Designing an antibody against a HigA family antidote protein

The target is a bacterial addiction module antidote protein of the HigA family, the antitoxin half of a toxin-antitoxin pair. The site on it is mostly helical and rich in positive charge. The binder is an antibody Fv, made of a heavy (VH) and a light (VL) variable domain.

Target sequence: MTTQMFDPPHPGEIIKELCLDPLGLSVTEAAEALGVSRKTLSSILNGRAGISPEMAIRLSKAFDTTPESWMNQQAQYDLWQAQQVAGSIKVKRLYAA

Starting design: VH: EVQLQESGPSLVKPSQTLSLTCSVTGDPNKYDDYNWIRKFPGNKLEYMGYILENGKTDYSPSLKSRISITRDTSKNQHYLQLNSVTSEDTATYYCASLDPEKDIGLEYWGQGTTLTVSS VL: DIVMTQSHKFMSTSVGHRVSITCKASQDIDDFLAWYQQKPGQSPKLLIYWADSRYTGVPDRFTGSGSGTDFTLTISNVQSEDLADYFCQQYDDDLFTFGGGTKLEIK

Computed backbone of the complex, before any changes:
């Protein structure tokens, strides 16, 4: 039996722990290499902004990953967050009854 | 804990160059930015400029023609040089550090050093 | 330059009361706004960042609010040790700017 992770981390945590820390990169160095402002990168790292498709492409080129993997991580995070308040989302059933 | 301390002269004559040192002790984050701020006798703060961990600098437009910020990383010291001072440069000068990853503004401040420009 | 305006240079209040200090930015700075407290004879201290987040050790009677261009620092249940200058500061741009400051006096 495998244990699944519920409550996936914000993609910014993944960037820090799997990309920046192993390479010893500061946010200053990484932002320069990614071609973005330090504020753009730090906002993602602090969980205050998500990964845009353009950012996913930049990350894939810098860290030899795929843009799809970053977009999937963002989507998994966003869906989990929405599911935590799913009971407050009132929706009428529109299929066969 | 990171500690910052400003040092330098307390009195400088008009037209001379002000030189101040910021000494960083404790356990500094090597990736921090360092900043210079001054407070005028009227209690107004003015941001002067910064130096990044990679040595890049930028300065307030009003000071850009006569300011220089440099560093000696082996001594954990950062330096402010302000040329052609006038009585309008009389102020308390602070150095401050920030962590660009946290992005929370100026987290640590020195005690400040008061400079008077007088003939 | 992003101009930060604190419209009141001085404010006076009494212990136990509530006071609000305002700060206005000349352009949208999102929530990249910090508040600093400077007590007499001391250096400025970070109180609030990201417009509404309290720095470590700051009492919960200090609350920040606002986004975009209009920001407020509210001090509830004011204490005598809250006598200080209060400054807002934008850090949306790499070259920071401060508001003109508000001196809080306690009667």
């Amino acid at each position: 039996m495998t244990t699944q992770m519920f409550d996936p981390p914000h993609p910014g945590e993944i960037i820090k722990e799997l990309c920046l820390d192993p390479l010893g990169l500061s946010v200053t160095e990484a932002a320069e290499a990614l071609g973005v402002s330090r504020k753009t990168l730090s906002s993602i790292l602090n969980g205050r902004a998500g990964i845009s498709p353009e950012m996913a492409i930049r990350l894939s080129k810098a860290f030899d990953t795929t843009p799809e993997s970053w977009m999937n991580q963002q989507a998994q995070y966003d869906l989990w967050q929405a599911q935590q308040v799913a009971g407050s989302i009132k929706v009428k059933r529109l299929y066969a009854a | 804990e990171v500690q910052l301390q400003e040092s330098g002269p307390s009195l400088v004559k008009p037209s001379q160059t002000l030189s101040l040192t910021c000494s960083v002790t404790g356990d500094p984050n090597k990736y921090d930015d360092y900043n210079w701020i001054r407070k005028f006798p009227g209690n107004k703060l003015e941001y002067m400029g910064y130096i990044l961990e990679n040595g890049k600098t930028d300065y307030s437009p009003s000071l850009k023609s006569r300011i220089s910020i440099t560093r000696d990383t082996s001594k954990n010291q950062h330096y402010l040089q302000l040329n052609s001072v006038t009585s309008e440069d009389t102020a308390t000068y602070y150095c401050a550090s920030l962590d660009p990853e946290k992005d929370i503004g100026l987290e640590y401040w020195g005690q400040g050093t008061t400079l008077t420009v007088s003939s | 330059d992003i101009v930060m305006t604190q419209s009141h240079k001085f404010m006076s209040t009494s212990v136990g009361h509530r006071v609000s200090i305002t700060c206005k930015a000349s352009q949208d700075i999102d929530d990249f706004l910090a508040w600093y407290q400077q007590k007499p004879g001391q250096s400025p201290k970070l109180l609030i960042y990201w417009a509404d987040s309290r720095y470590t050790g700051v009492p919960d009677r200090f609350t920040g609010s606002g986004s975009g261009t209009d920001f407020t620092l509210t001090i509830s249940n004011v204490q005598s040790e809250d006598l200080a200058d209060y400054f807002c500061q934008q850090y949306d741009d790499d070259l920071f700017t401060f508001g003109g400051g508000t001196k809080l006096e306690i009667k």

The site's positive charge comes from K16, R38, K39 and the loop residue R48. Around these lie polar S42, S43 and N46, hydrophobic V27 and L45, and a loop from G24 to S26 that leads into the helix bearing T28, E29 and E32.

Binder residues carry a VH or VL label, and unlabelled residues belong to the target. Numbering is sequential along each chain and follows no antibody scheme. All the structures and binding outcomes here are computed, and none is measured. Each round changes the best design so far, called the parent.

1. After VH N54I and VH E101D, the binder is predicted to bind far more loosely. In the parent, VH E101 in CDR-H3 rests against K16 and V27, forms a salt bridge with K16 and hydrogen bonds to N46 through the backbone. VH N54 in CDR-H2 only grazes T28 and E32. The variant cannot be placed reliably on the target. Aspartate keeps the charge but is one carbon shorter, so lost reach is a plausible cause, though the isoleucine may contribute. The parent stays.

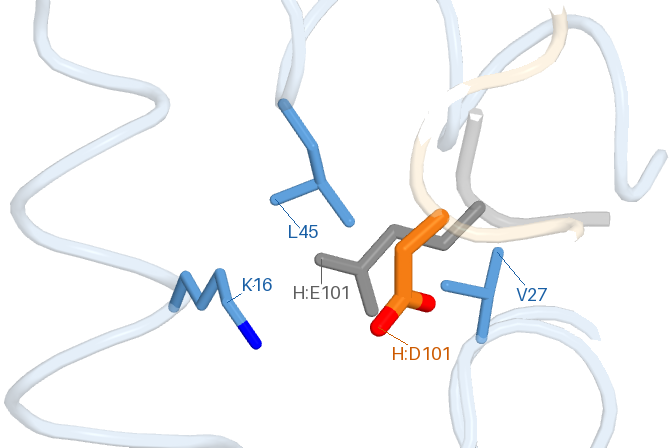
VH E101D beside target K16, V27 and L45, with the old side chain in gray, the new one in orange and target residues in blue. Each close-up shows one of several predicted models, with close polar atoms joined by dashes; the discussion ignores those that don't recur across predictions.

2. The prediction for VH D103E puts its effect on binding down as unfavorable. VH D103, in CDR-H3, makes a salt bridge with K39 and a hydrogen bond to S42. Glutamate keeps the hydrogen bond and leans on S42 but loses the bridge, and K39 pairs with VL D92 instead. The longer side chain seems to put the same charge in a less useful place. The change is dropped.

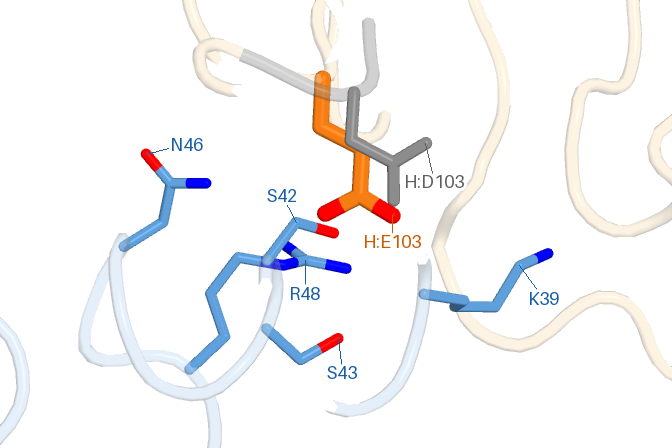
VH D103E with target K39, S42, S43, N46 and R48.

3. VL F32W is predicted to leave the binder about as good at binding the target as the parent. Both rings at this CDR-L1 position lie against K39, whose long hydrocarbon stem offers a packing surface. Nearby, VH D103 switches its salt bridge from K39 to R38 and settles against S42. The bigger ring appears to reshuffle contacts for no net gain, and it is not kept.

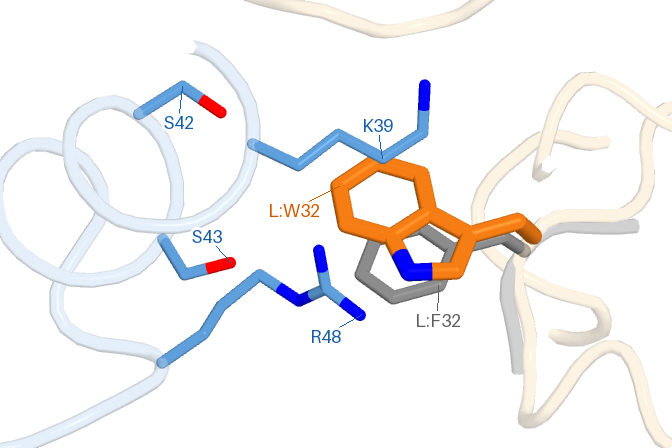
VL F32W with target K39, S42, S43 and R48.

4. After VH E101D and VH K102E, both in CDR-H3, the binder is expected to hold the target much more weakly. VH K102 only brushes N46 in the parent, while VH E101 engages K16, V27 and N46. No dependable bound structure emerges for the variant. Extra negative charge might seem to suit a basic site, but it does not rescue this design. Suspicion falls on the shortened side chain shared with round 1, although neither round isolates it. Both changes are discarded.

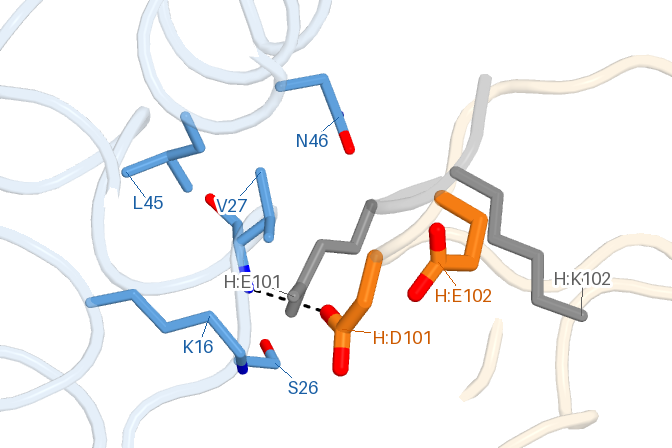
VH E101D and VH K102E with target K16, S26, V27, L45 and N46.

5. For VL F32P, the computed effect on binding is roughly nil. Proline sits against K39, as the phenylalanine does. Together with round 3, this suggests that the contact accepts nonpolar rings of quite different sizes and need not be aromatic. The parent keeps its phenylalanine.

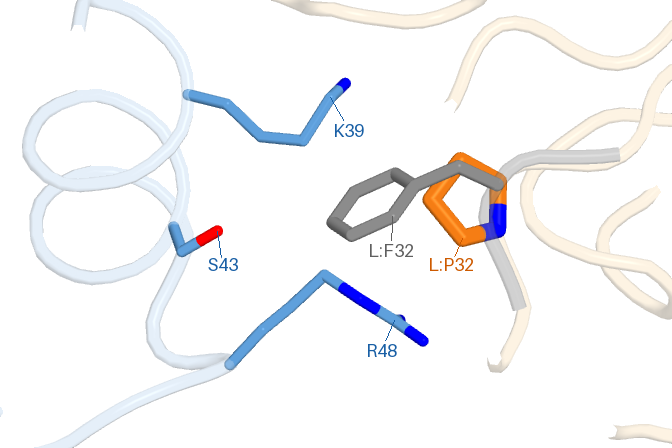
VL F32P with target K39, S43 and R48.

6. VH N54K with VH E101D is expected to make the binder far weaker than the parent. The lysine replaces a residue in only glancing contact with T28 and E32, and the aspartate again shortens the side chain that reaches K16 and V27. The variant's placement is too uncertain to show new contacts. VH E101D has now fared badly with three different partners, which makes it the probable cause. Neither change is kept.

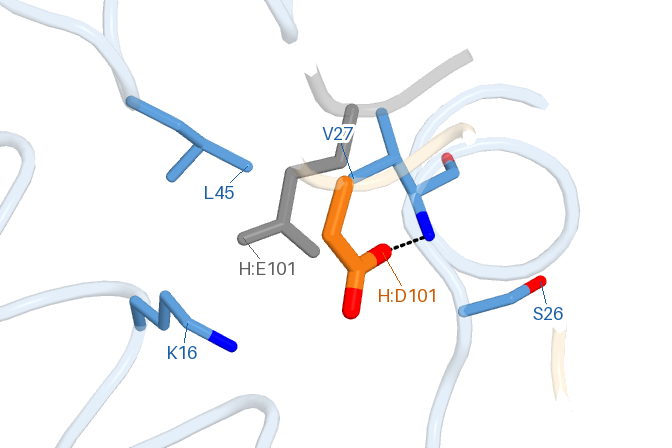
VH E101D with target K16, S26, V27 and L45.

7. After VH E53N, the binder is predicted to bind more loosely. VH E53, in CDR-H2, hydrogen bonds to S26 but sits close to E29, another negative charge. Asparagine removes that repulsion, yet it is shorter and hardly reaches S26. The hydrogen bond appears to be worth more than the charge relief, so the glutamate stays.

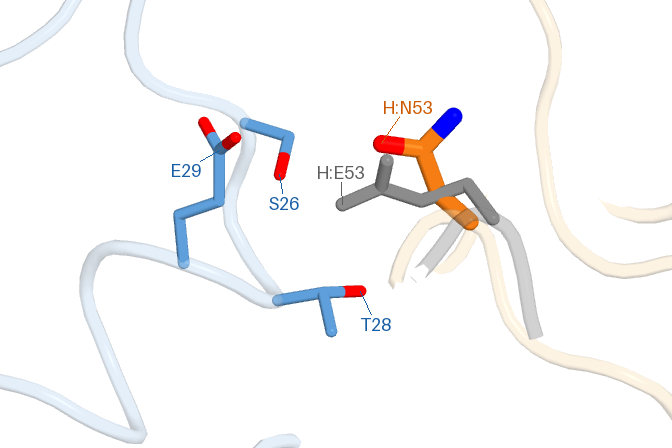
VH E53N with target S26, T28 and E29.

8. The modelled effect of VH E101Y plus VL D31N on binding is about neutral. Tyrosine gives up the K16 salt bridge but still lies against K16 and V27, extends to L45, and makes backbone hydrogen bonds to S42 as well as N46. In CDR-L1, VL N31 loses the aspartate's salt bridge with R48 and finds no lasting replacement. VH P100 also loses contact with V27, and VH D103 its hydrogen bond to S42. Gains and losses may cancel, but the result suggests that reach and packing matter more than charge at VH 101. The parent stays.

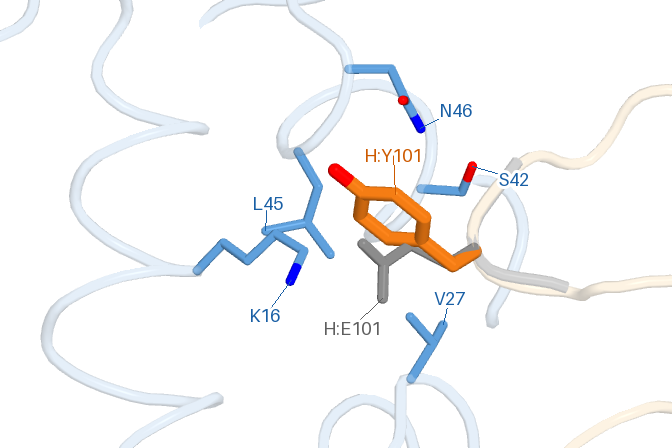
VH E101Y with target K16, V27, S42, L45 and N46.

9. VH P100S is predicted to leave the binder much less able to bind the target. This CDR-H3 proline nestles against V27 and R38, and with serine there is no convincing bound arrangement. Serine offers less nonpolar surface and frees a backbone that proline restrains, so the loss could come from packing, loop shape or both. The proline remains.

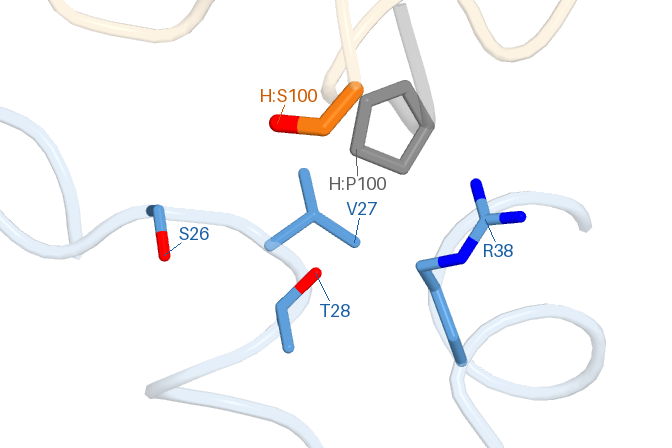
VH P100S with target S26, V27, T28 and R38.

10. After VL F32Y, the binder is predicted to bind more tightly. Tyrosine rests against K39 just as phenylalanine does, so the contacts in this round do not explain the gain. Since tryptophan and proline make little difference here, one possibility is that the added hydroxyl suits the polar surroundings. This design becomes the parent.

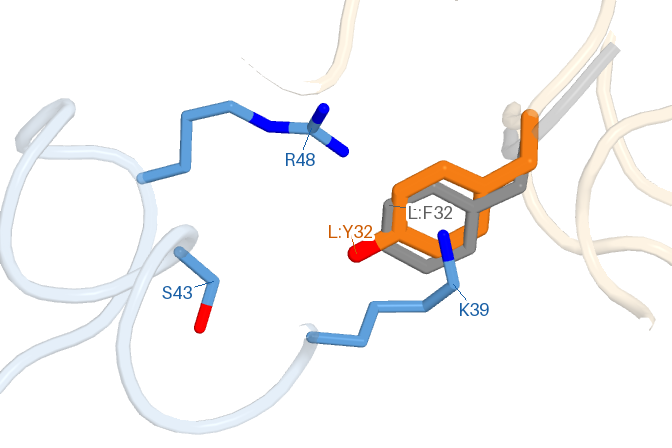
VL F32Y with target K39, S43 and R48.

11. The prediction for VH Y31R shows a favorable effect on binding. In the current parent, this CDR-H1 tyrosine only leans on S26. Arginine keeps that contact and hydrogen bonds to the backbone of G24, as the tyrosine does in the starting design. A long, flexible hydrogen bond donor may reach this loop more easily. VH D103 loses its hydrogen bond to S42, but the design comes out ahead and VH R31 is carried forward.

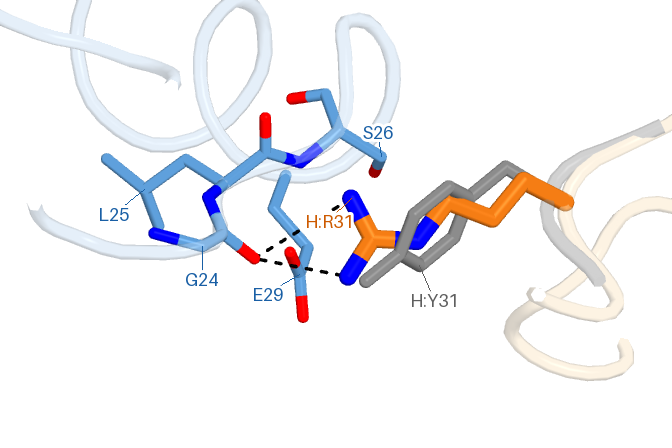
VH Y31R with target G24, L25, S26 and E29.

12. VH L52W with VH D103Y is expected to make the binder stronger than the parent. In CDR-H2, tryptophan takes over the leucine's contact with R38, offering a broad ring of the kind that suits arginine's flat, charged end. VH Y103 trades the K39 salt bridge for packing against that lysine. In CDR-L3, VL D92 now gives K39 both a salt bridge and a backbone hydrogen bond, while VL Y91 loses its backbone bond to it. K39 thus gains an aromatic neighbour and still has a charged partner. Either change could be responsible, and both pass into the new parent.

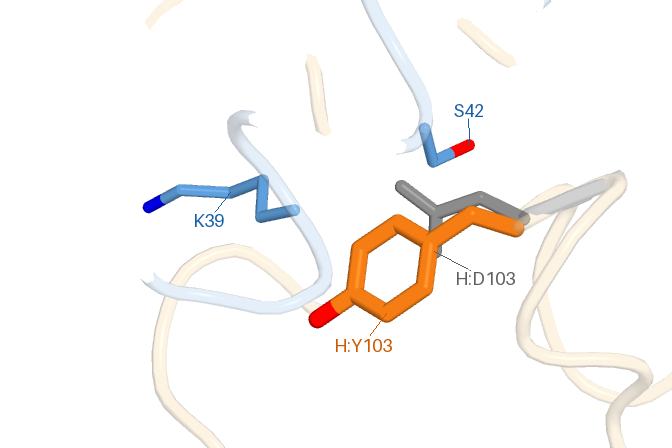
VH D103Y with target K39 and S42.

13. After VH R31N, the binder is expected to bind much as before. Asparagine stays against S26 and loses the hydrogen bond to G24, while VH E53 picks up a contact with T28. That contact may compensate, or the G24 bond may not be the main reason for the gain in round 11. Positive charge does not seem essential here. The parent keeps its arginine.

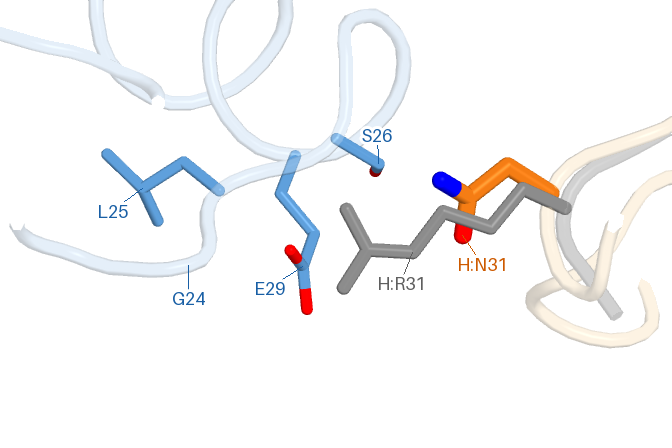
VH R31N with target G24, L25, S26 and E29.

14. For VH W52L together with VL Y32K, the computed effect on binding is unfavorable. The restored leucine still touches R38. In this parent, VL Y32 both lies against K39 and hydrogen bonds to R48, and lysine exchanges these for a hydrogen bond to S43. Elsewhere, VH P100 loses contact with R38, while new packing appears between VH E53 and T28, VH Y103 and S42, and VL D92 and K39. A positive charge near K39 and R48 is a plausible liability, but losing either ring could also matter. Both changes are dropped.

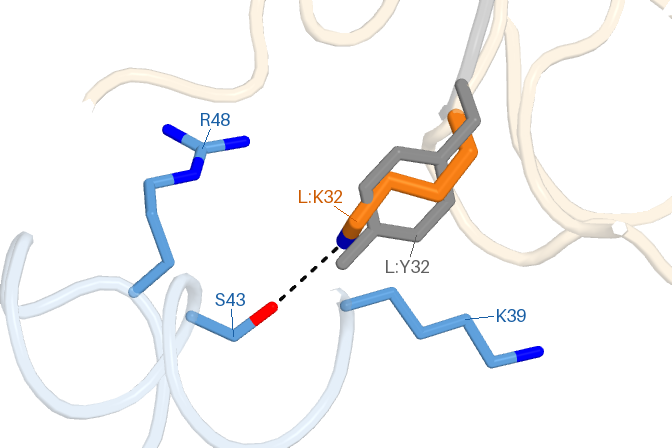
VL Y32K with target K39, S43 and R48.

15. VH D33N with VH E53H is predicted to render the binder far weaker than the parent. VH D33 in CDR-H1 forms a salt bridge with R38, which neutral asparagine cannot make. Histidine replaces the glutamate that hydrogen bonds to S26 near E29. The variant has no trustworthy position on the target, so its contacts are unknown. Disturbing both polar interactions at once may explain the large drop, though their shares cannot be separated. The parent stays.

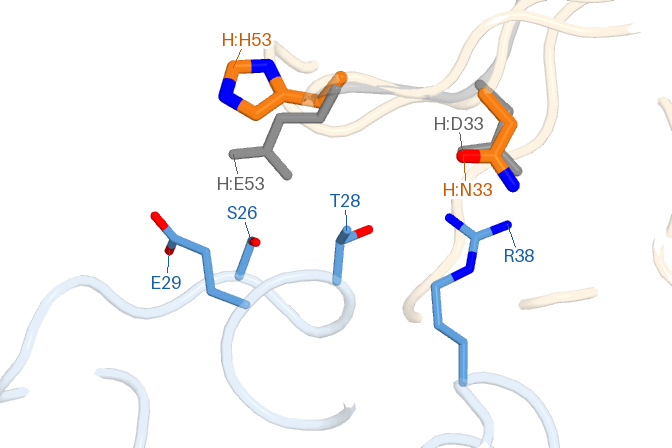
VH E53H and VH D33N, with the variant laid onto the earlier design's pose, beside target S26, T28, E29 and R38.

The best design overall is the one from round 12, carrying VH Y31R, VH L52W, VH D103Y and VL F32Y. It is predicted to bind far better than the starting design, and its interface is modelled with confidence.

Final design: VH: EVQLQESGPSLVKPSQTLSLTCSVTGDPNKRDDYNWIRKFPGNKLEYMGYIWENGKTDYSPSLKSRISITRDTSKNQHYLQLNSVTSEDTATYYCASLDPEKYIGLEYWGQGTTLTVSS VL: DIVMTQSHKFMSTSVGHRVSITCKASQDIDDYLAWYQQKPGQSPKLLIYWADSRYTGVPDRFTGSGSGTDFTLTISNVQSEDLADYFCQQYDDDLFTFGGGTKLEIK

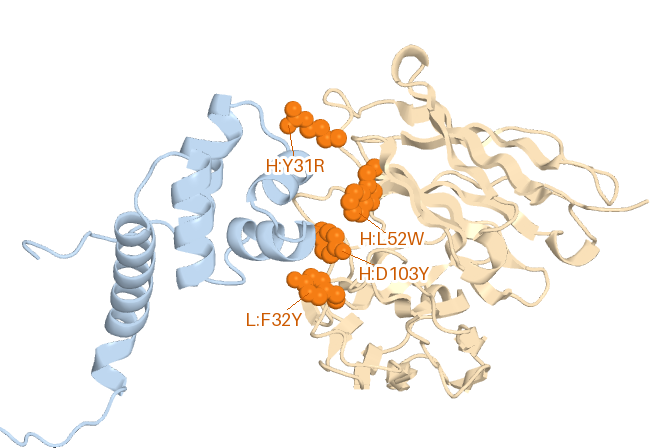
The whole final complex, with the target in pale blue, the binder in pale orange and the side chains that differ from the start as orange spheres.

So what does this target want from a binder? The predictions favor meeting its basic side chains with both an acid and an aromatic ring. R38 has VH D33 and VH W52. K39 has VL D92 along with VH Y103 and VL Y32. R48 has VL D31 and VL W50, plus a hydrogen bond from VL Y32. Tyrosine is the best residue tried at VL 32, while the rings at VH 52 and VH 103 are supported only as a pair.

In CDR-H3, the predictions favor proline at VH 100 and a side chain at VH 101 long enough to lie against K16 and V27, such as glutamate or possibly tyrosine. At the loop from G24 to S26, they favor glutamate at VH 53, despite nearby E29, and arginine at VH 31, where asparagine does about as well.

The changes to avoid, as modelled, are serine at VH 100, asparagine at VH 53, glutamate at VH 103 and, very probably, aspartate at VH 101. Neutralizing VH D33 and placing lysine at VL 32 also look risky, though each is tried only alongside another change. Even on so basic a site, keeping a negative charge is not enough to preserve predicted binding: the side chain also seems to need the length that fits its position.